Reading a nanobody's interface with an AlpA family regulator

AlpA family phage regulatory proteins are small DNA-binding transcription regulators, and the target here is one from Burkholderiales. The site in question poses a mixed chemical problem. One part is helical, with greasy side chains set among polar and acidic ones. The other is a loop carrying an acidic residue, a polar one and some hydrophobic ones. A binder has to satisfy both at once, and the starting point is a nanobody that touches both. Every structure and every verdict below is computed by a model; nothing has been measured in a laboratory.

Target sequence: MLDLKDALLRIDVVKQATGLSRATIYRRMKTNDFPAPCRLSARCSRWPAESIRNWIQAQRSLAESV
Starting nanobody sequence: QVKLEESGGGSVQTGGSLRLTCAASGRTIEYFNVGWFRQAPGKEREFVSGIRWDGRRYGYADSVKGRFTISRDNAKNTVDLQMNSLKPEDTAIYYCAATVGGDEPRRPEDFKYWGQGTQVTVSS

The two are predicted to dock like this:
Amino acid sequence: MLDLKDALLRIDVVKQATGLSRATIYRRMKTNDFPAPCRLSARCSRWPAESIRNWIQAQRSLAESV
Amino acid sequence: QVKLEESGGGSVQTGGSLRLTCAASGRTIEYFNVGWFRQAPGKEREFVSGIRWDGRRYGYADSVKGRFTISRDNAKNTVDLQMNSLKPEDTAIYYCAATVGGDEPRRPEDFKYWGQGTQVTVSS
């Protein structure tokens, strides 16, 4: 069985998983508010699936902080 | 809106040990990268050590390598810095800091949440 927690996700998958636009993702990366990608090449960035999942869980936890 | 509080500071003689604890409240720390920093009088805040959300330790300042160990306990919602073989040059205010983003954040501007600091004084 494929272990998807080790997968490297393309930007389109990251957009679907997070609900963020491409512009928002890159803006948040600039301010260290989003996981850093693994760069496979100058034009090929991928995000570890566990990093994205962790970020999502962190956002859910913060949203419940009220 | 993670609140961080450092404890475990104090005075100790050269060669002694102290264990600093960064306790998070309001929210779980388990999803955060956490770093320890220190600031001696008249100096800039210096990165000491970091630990990622997945438990992977990253970076120790050369001056503390082999003597300090960072660890996390998500069940207790804490991150600790065990400091052994302390020297007078380790005297500083120690700060813990946390952030979600990045890979291995090391600069003060990389961290969003900061504790108030705890004083560590190592006497001759």

Numbering simply runs along each chain, not by an antibody scheme. In the starting model, the nanobody's first loop (CDR1) places Arg27, Tyr31 and Phe32 against the target's helical residues Asn54, Gln57, Ala58, Ser61, Leu62 and Ser65. Trp53 in CDR2 covers the target's Glu50, Ser51 and Asn54. The long CDR3 sets Val100 against Trp55 and Ala58, then runs along the target's loop, where Gly102 meets Phe34, Asp110 meets Asn32 and Lys112 forms a salt bridge with Asp33. Each mutant below is compared with the incumbent, the best design so far.

1. Tried Lys112Arg/Tyr113Trp, both late in CDR3; binding to the target rises, per the model, and this mutant becomes the incumbent. Lys112 had a salt bridge with the target's Asp33, while Arg112 makes only light contact there. Tyr113 had brushed Leu62, and Trp113 now packs against it. The larger aromatic surface on a greasy residue may be what helps, though the two mutations are not separated.

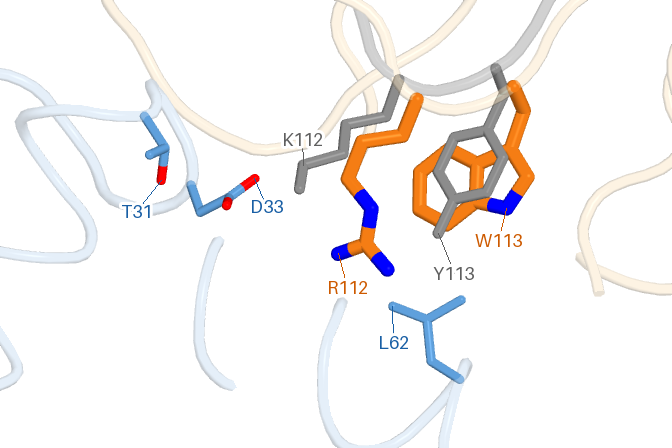
Lys112Arg/Tyr113Trp, with the old side chains in gray, the new ones in orange and the target's Thr31, Asp33 and Leu62 in blue. The close-ups each come from a single predicted structure, whose polar contacts are dashed; the text counts only contacts that most of the models share.

2. Evaluated Gly101Asp, in CDR3. This binder is predicted to bind far more weakly than the incumbent, which stays. Gly101 sits lightly against the target's Asn32, Asp33, Phe34 and Pro35. With Asp101 the model no longer finds a dependable placement, so there are no new contacts to read. Glycine has no side chain, and the added bulk may simply not fit.

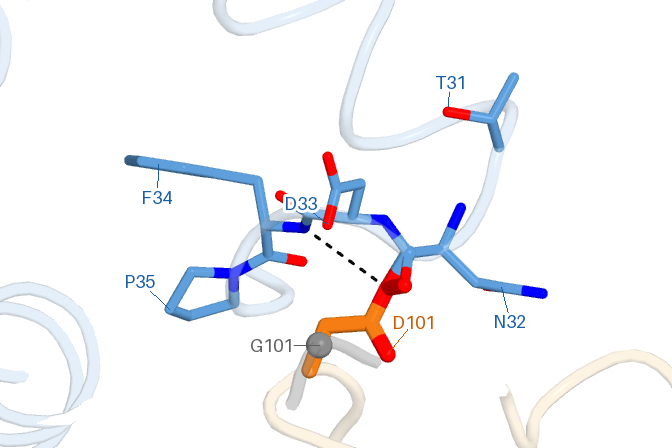
Gly101Asp beside the target's Thr31, Asn32, Asp33, Phe34 and Pro35.

3. Swapping in Arg27Ala/Gly101Gln will leave the nanobody a weaker binder of the target, the model predicts, so the incumbent stays. Arg27 had hydrogen-bonded to Ser65 and the backbone of Ser61 while packing on Leu62; Ala27 only grazes Ser61. Gln101 does find partners, packing on Pro35 and Trp55 and hydrogen-bonding to the backbone of Ser51 and Trp55. Yet Val100 loses its packing on Trp55 and Ala58, and Gly102 loses its backbone bond with Phe34. The new contacts apparently don't repay the lost ones, and the blame can't be divided.

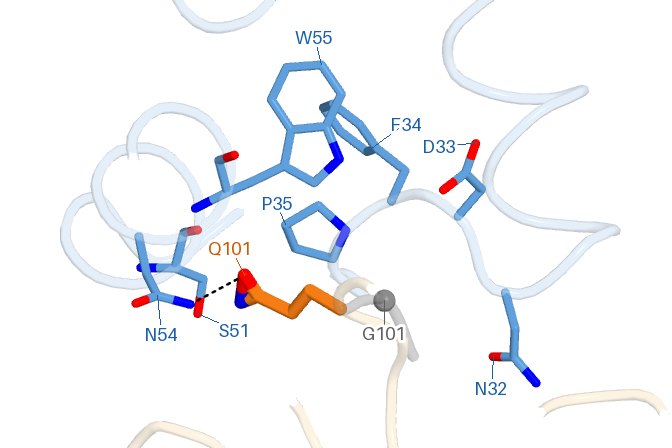
Gly101Gln from the double mutant, with the target's Asn32, Asp33, Phe34, Pro35, Ser51, Asn54 and Trp55.

4. The Arg27Asn/Trp53Gln mutant's predicted grip on the target is much looser than before, and the incumbent is kept. Arg27 reaches Ser61, Leu62 and Ser65, while Trp53 covers Glu50, Ser51 and Asn54. Both replacements are smaller and uncharged, and the modelled complex loses its definition. Less reach and less surface could both contribute, but the pair is tested only together.

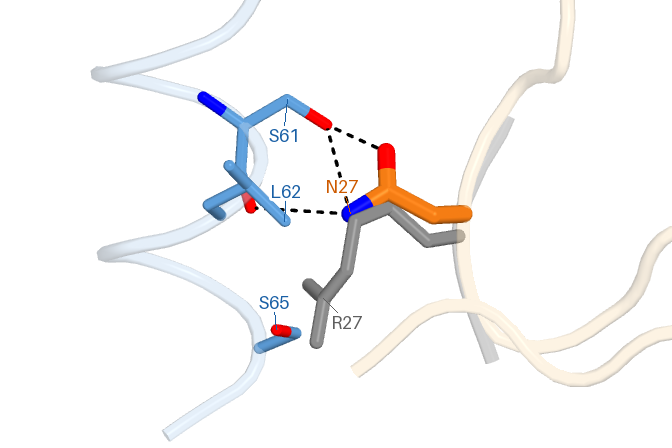
Arg27Asn from the double mutant, near the target's Ser61, Leu62 and Ser65.

5. If Asp110Asn were made in CDR3, binding of this nanobody to the target would probably be improved, by the model's estimate; the mutant is the new incumbent. Asp110 hydrogen-bonds to the target's Asn32 and packs on it. Asn110 still packs there, now with a hydrogen bond from its own backbone. The two side chains are nearly the same size, so the loss of a negative charge near the target's Asp33 is a plausible reason.

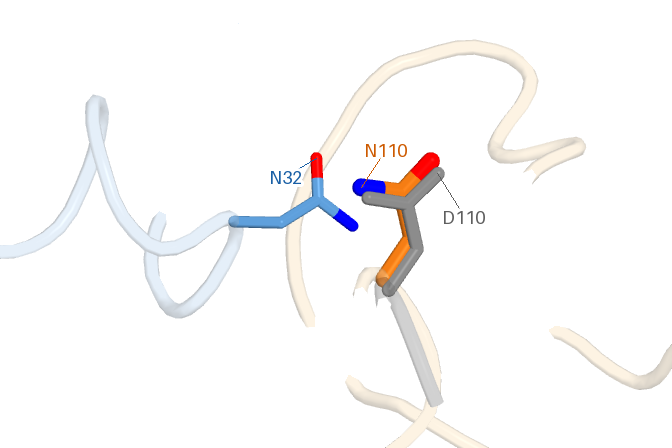
Asp110Asn and the target's Asn32.

6. With Asn110Glu, binding comes out weaker than for the incumbent in the model, and Asn110 stays. Glu110 keeps both the backbone hydrogen bond to Asn32 and the packing on it, so the contacts don't explain the drop. The returning negative charge may, which would agree with the previous mutant.

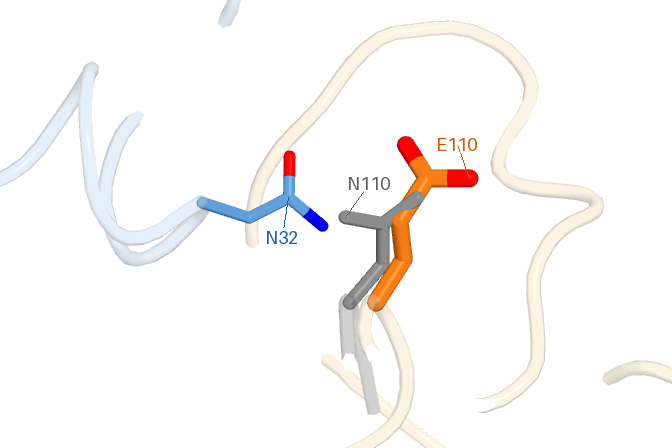
Asn110Glu and the target's Asn32.

7. Tried Arg27Gln/Trp53Glu; binding to the target drops sharply, per the model, and the incumbent is unchanged. Arg27 now hydrogen-bonds to the backbone of Ser61 and Leu62 and packs on Leu62, while Trp53 holds its place over Glu50, Ser51 and Asn54. With both replaced, no reliable arrangement emerges. Glu53 gives up the broad aromatic surface, a likely cost, but Gln27 may share the blame.

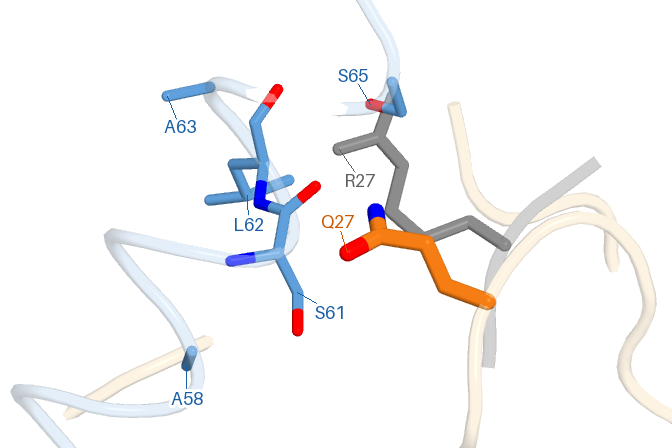
Arg27Gln from the double mutant, with the target's Ala58, Ser61, Leu62, Ala63 and Ser65.

8. Evaluated Thr28Tyr/Gly101Lys. This binder is predicted to bind far more weakly than the incumbent, which carries on. Thr28, in CDR1, only skims Ser61, whereas Gly101 hydrogen-bonds to Asn32 through its backbone. Neither new residue can be placed with any certainty. Both mutations add a good deal of bulk, and this mutant can't say which matters more.

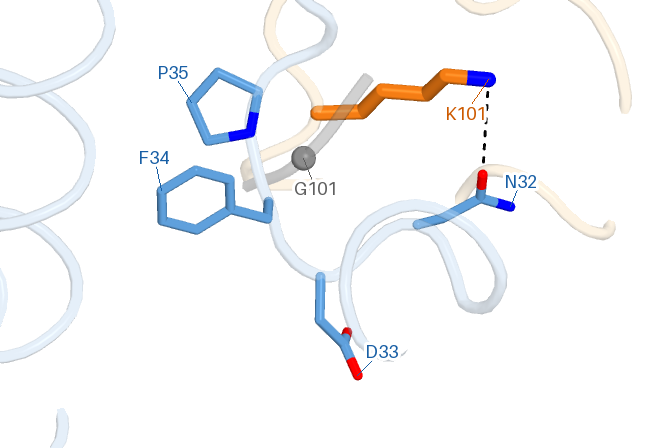
Gly101Lys from the double mutant, with the target's Asn32, Asp33, Phe34 and Pro35.

9. Swapping in Gly102Lys will leave the nanobody a weaker binder of the target, according to the model, and Gly102 is retained. Gly102 pairs backbone to backbone with Phe34; Lys102 pairs with Asn32 instead and packs on it. Phe32 gains packing on Ala58, but Asn110 loses its hold on Asn32 and Arg112 its salt bridge with Asp33. A long side chain where there was none probably disturbs its neighbors.

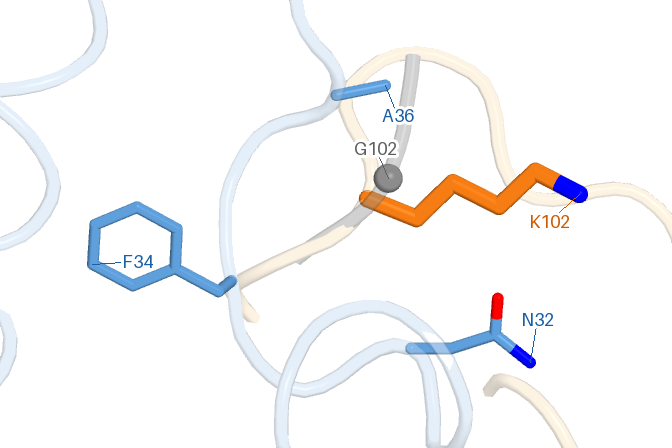
Gly102Lys with the target's Asn32, Phe34 and Ala36.

10. The Phe32Tyr/Gly101Arg/Asn110Ile mutant's predicted grip on the target is far looser than before, so the incumbent remains. Phe32 packs on Leu62, Gly101 and Asn110 both bond to Asn32 through their backbones, and Asn110 packs there too. After the change, the model can't settle how the partners meet. Polarity, bulk and charge all shift at once, so no single cause stands out.

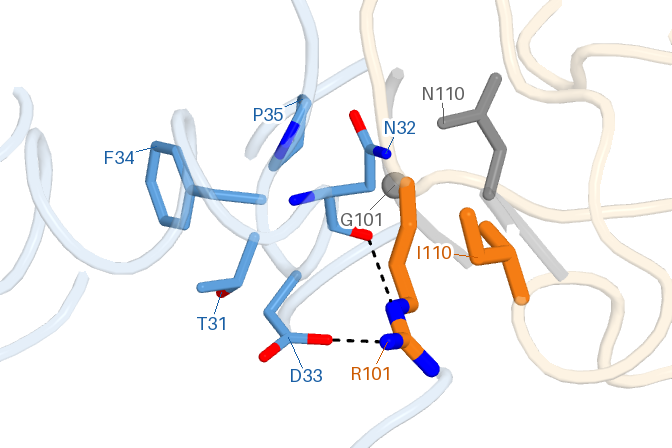
Gly101Arg and Asn110Ile from the triple mutant, with the target's Thr31, Asn32, Asp33, Phe34 and Pro35.

11. If Arg112Tyr were made, binding of this nanobody to the target would probably be badly compromised, in the model's view; Arg112 stays in the incumbent. Arg112 forms a salt bridge with the target's Asp33. Tyr112 has no positive charge to offer, and the predicted complex falls apart. As this is a single mutation, the loss belongs to position 112, and the missing charge is the natural suspect.

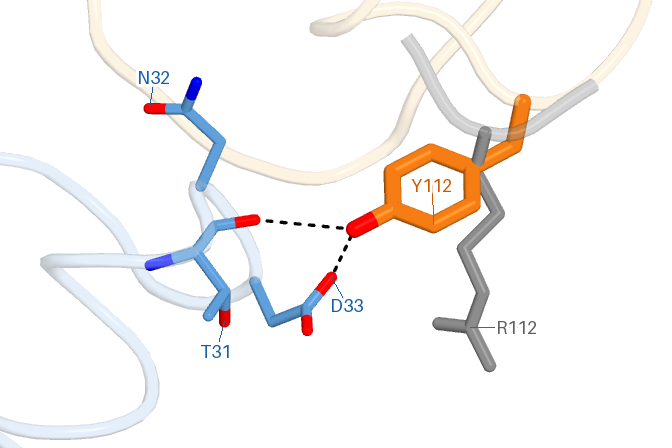
Arg112Tyr with the target's Thr31, Asn32 and Asp33.

12. With Tyr31Leu/Trp53His/Trp113Val, binding comes out much weaker than for the incumbent, by prediction, and none of the three is carried forward. Tyr31 packs on Asn54, Gln57 and Ala58 and bonds to Asn54 through its backbone; Trp53 covers Glu50, Ser51 and Asn54; Trp113 packs on Leu62. All three lose aromatic surface, and the model loses track of the interface. The combined loss is a fair explanation, not a verdict on any one position.

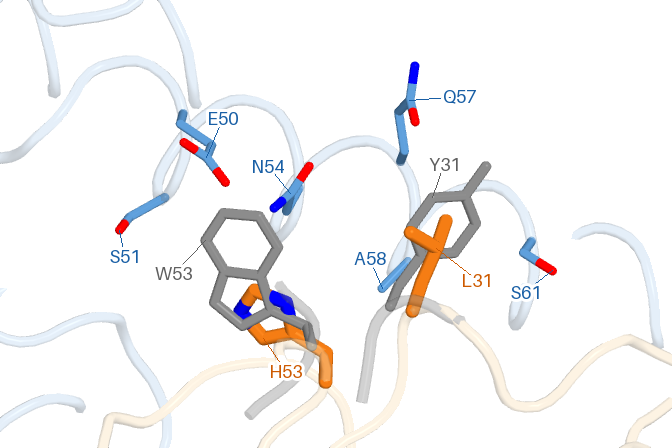
Tyr31Leu and Trp53His from the triple mutant, with the target's Glu50, Ser51, Asn54, Gln57, Ala58 and Ser61.

13. Tried Gly101Lys on its own; binding to the target drops steeply, per the model, and glycine is kept. The backbone hydrogen bond from Gly101 to Asn32 is no longer something the model can vouch for. This shows that Lys101 is enough to cause such a loss without Tyr28. Since Asp101 fared just as badly with the opposite charge, bulk looks a better explanation than charge.

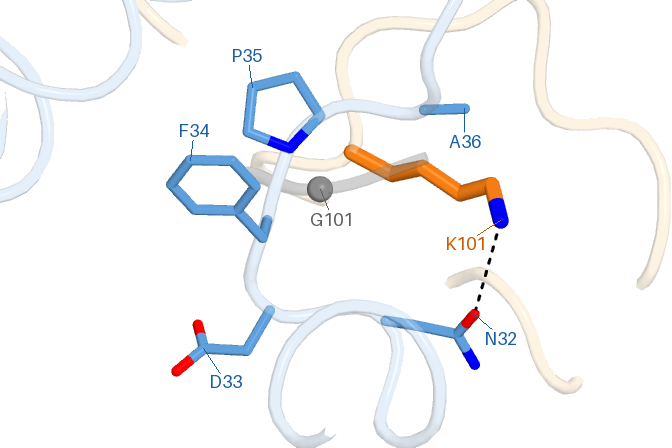
Gly101Lys alone, with the target's Asn32, Asp33, Phe34, Pro35 and Ala36.

14. Evaluated Phe32Val, in CDR1. This binder is predicted to bind far more weakly than the incumbent, and Phe32 stays. Phe32 packs on the target's Leu62. Valine is also hydrophobic but smaller and not aromatic, and the model can't find a trustworthy fit with it. Being greasy is seemingly not enough here; size likely counts.

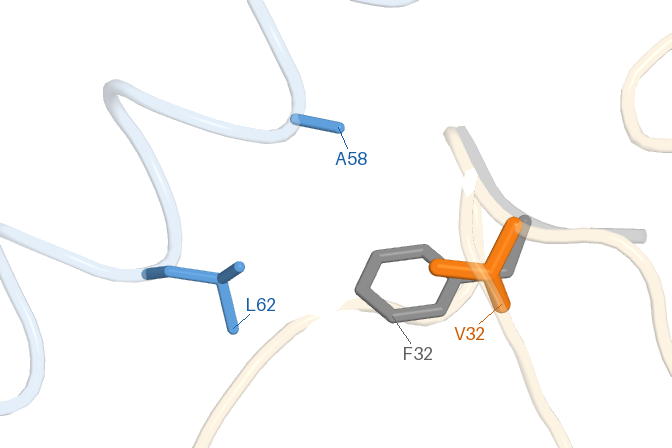
Phe32Val with the target's Ala58 and Leu62.

15. Swapping in Tyr31His/Trp53Ser/Asn110Lys will leave the nanobody a much weaker binder of the target, the model expects, and the incumbent holds. Tyr31 and Trp53 share Asn54, with Tyr31 also on Gln57 and Ala58 and Trp53 on Glu50 and Ser51, while Asn110 sits on Asn32. None of these contacts can be traced afterward. Serine gives up nearly all of tryptophan's surface, which probably hurts, but the three mutations aren't separated.

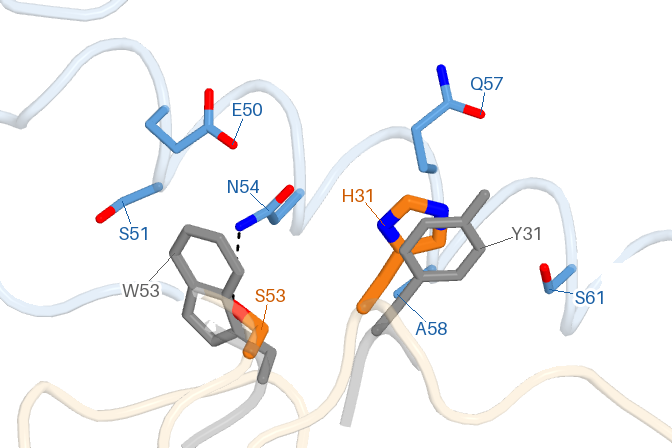
Tyr31His and Trp53Ser from the triple mutant, with the target's Glu50, Ser51, Asn54, Gln57, Ala58 and Ser61.

16. The Gly101Leu/Asp103Ile mutant's predicted grip on the target is far looser than before, and the incumbent is untouched. Gly101 bonds to Asn32 through its backbone, and Asp103 lightly meets Ala36. With two bulky hydrophobic residues in CDR3, the modelled placement is lost. Bulk at 101 is again a reasonable suspect; the part played by Ile103 is unknown.

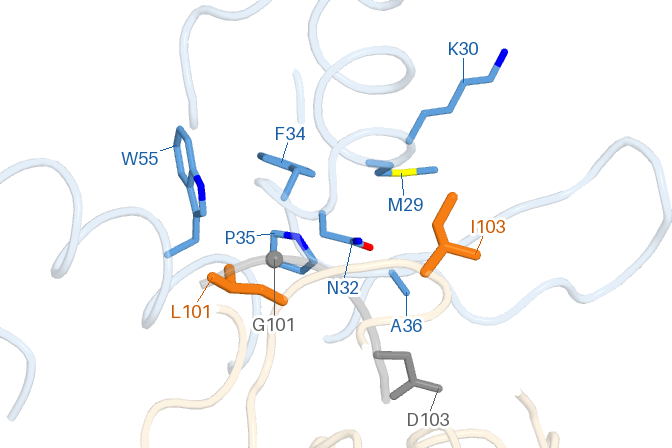
Gly101Leu/Asp103Ile with the target's Met29, Lys30, Asn32, Phe34, Pro35, Ala36 and Trp55.

17. If Trp53Phe/Pro105Tyr were made, binding of this nanobody to the target would probably be severely compromised, the model suggests, so both original residues stay. Phe53 still packs on Glu50 and Asn54 but loses Ser51, and position 105 gives up its light touch on Asn32. The whole binder shifts. Arg52 gains a salt bridge with Glu50 and Glu109 a backbone bond to Asn32, but Arg27 loses its bond to the Ser61 backbone, Phe32 its packing on Leu62 and Val100 its packing on Ala58. Phenylalanine's smaller ring may be part of the reason.

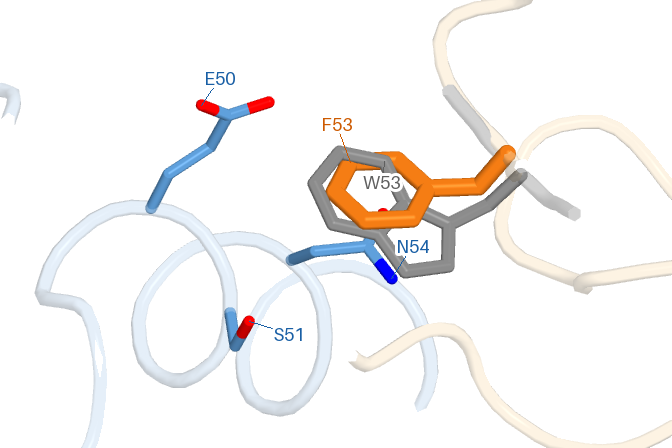
Trp53Phe from the double mutant, with the target's Glu50, Ser51 and Asn54.

18. With Thr99Tyr/Phe111Tyr/Arg112Lys, all in CDR3, binding comes out stronger than for the incumbent, by prediction, and this mutant takes its place. Lys112 keeps the salt bridge with Asp33. Tyr99 only grazes Asn32, as Thr99 did, and position 111 has no lasting contact before or after. The visible gains are backbone hydrogen bonds to Asn32 from Gly102, Asp103 and Glu104, while Asn110 loses its own. The loop may simply sit better, but the contacts don't show which mutation is responsible.

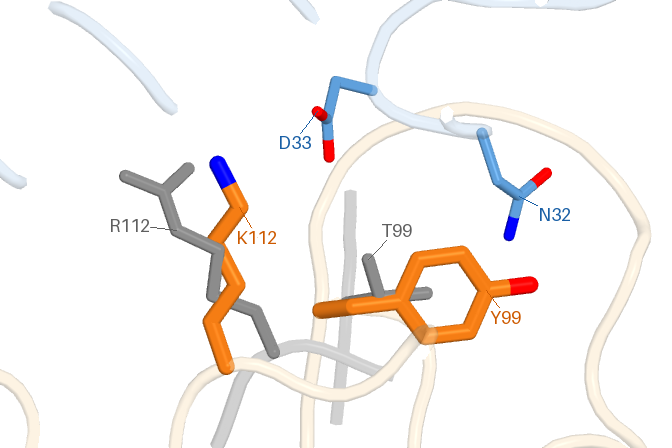
Thr99Tyr and Arg112Lys from the triple mutant, with the target's Asn32 and Asp33.

That last mutant is the best design overall, and it is predicted to bind far more strongly than the starting nanobody. It differs from the start by Thr99Tyr/Asp110Asn/Phe111Tyr/Tyr113Trp, with position 112 back to lysine.

Final nanobody sequence: QVKLEESGGGSVQTGGSLRLTCAASGRTIEYFNVGWFRQAPGKEREFVSGIRWDGRRYGYADSVKGRFTISRDNAKNTVDLQMNSLKPEDTAIYYCAAYVGGDEPRRPENYKWWGQGTQVTVSS

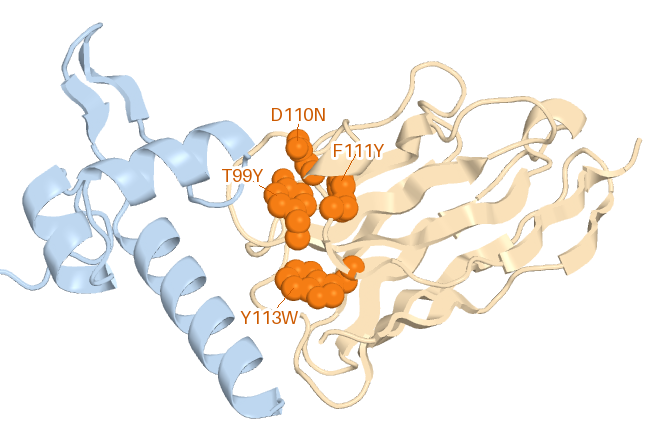
The whole final complex, with the target in pale blue, the nanobody in pale orange and the side chains that differ from the start as orange spheres.

What does this target want from a binder? On the helical side, the predictions favor large aromatics. Phe32 belongs on Leu62, since valine alone is costly. Trp53 belongs over Glu50, Ser51 and Asn54; every replacement tried there fares badly, though always alongside another mutation. Tyr31 and Arg27 also look worth keeping, with the same caveat. Trp113 on Leu62 arrives with a gain, but never by itself.

On the loop side, the predictions favor a positive charge at 112 to meet Asp33. Lysine and arginine both serve, and tyrosine does not; which of the two is better remains open. Position 110, beside Asn32, favors neutral asparagine over either acid. Glycine is favored at 101 and 102, where the chain's own backbone bonds to the target's loop. Asp or Lys alone at 101 is very costly, and Lys at 102 is costly too. Tyr99 and Tyr111 come with a gain that can't be assigned to them.

The things to avoid, then, are side chains at the two glycines, acids at 110, loss of the positive charge at 112 and trimming of the aromatics that cover the helices.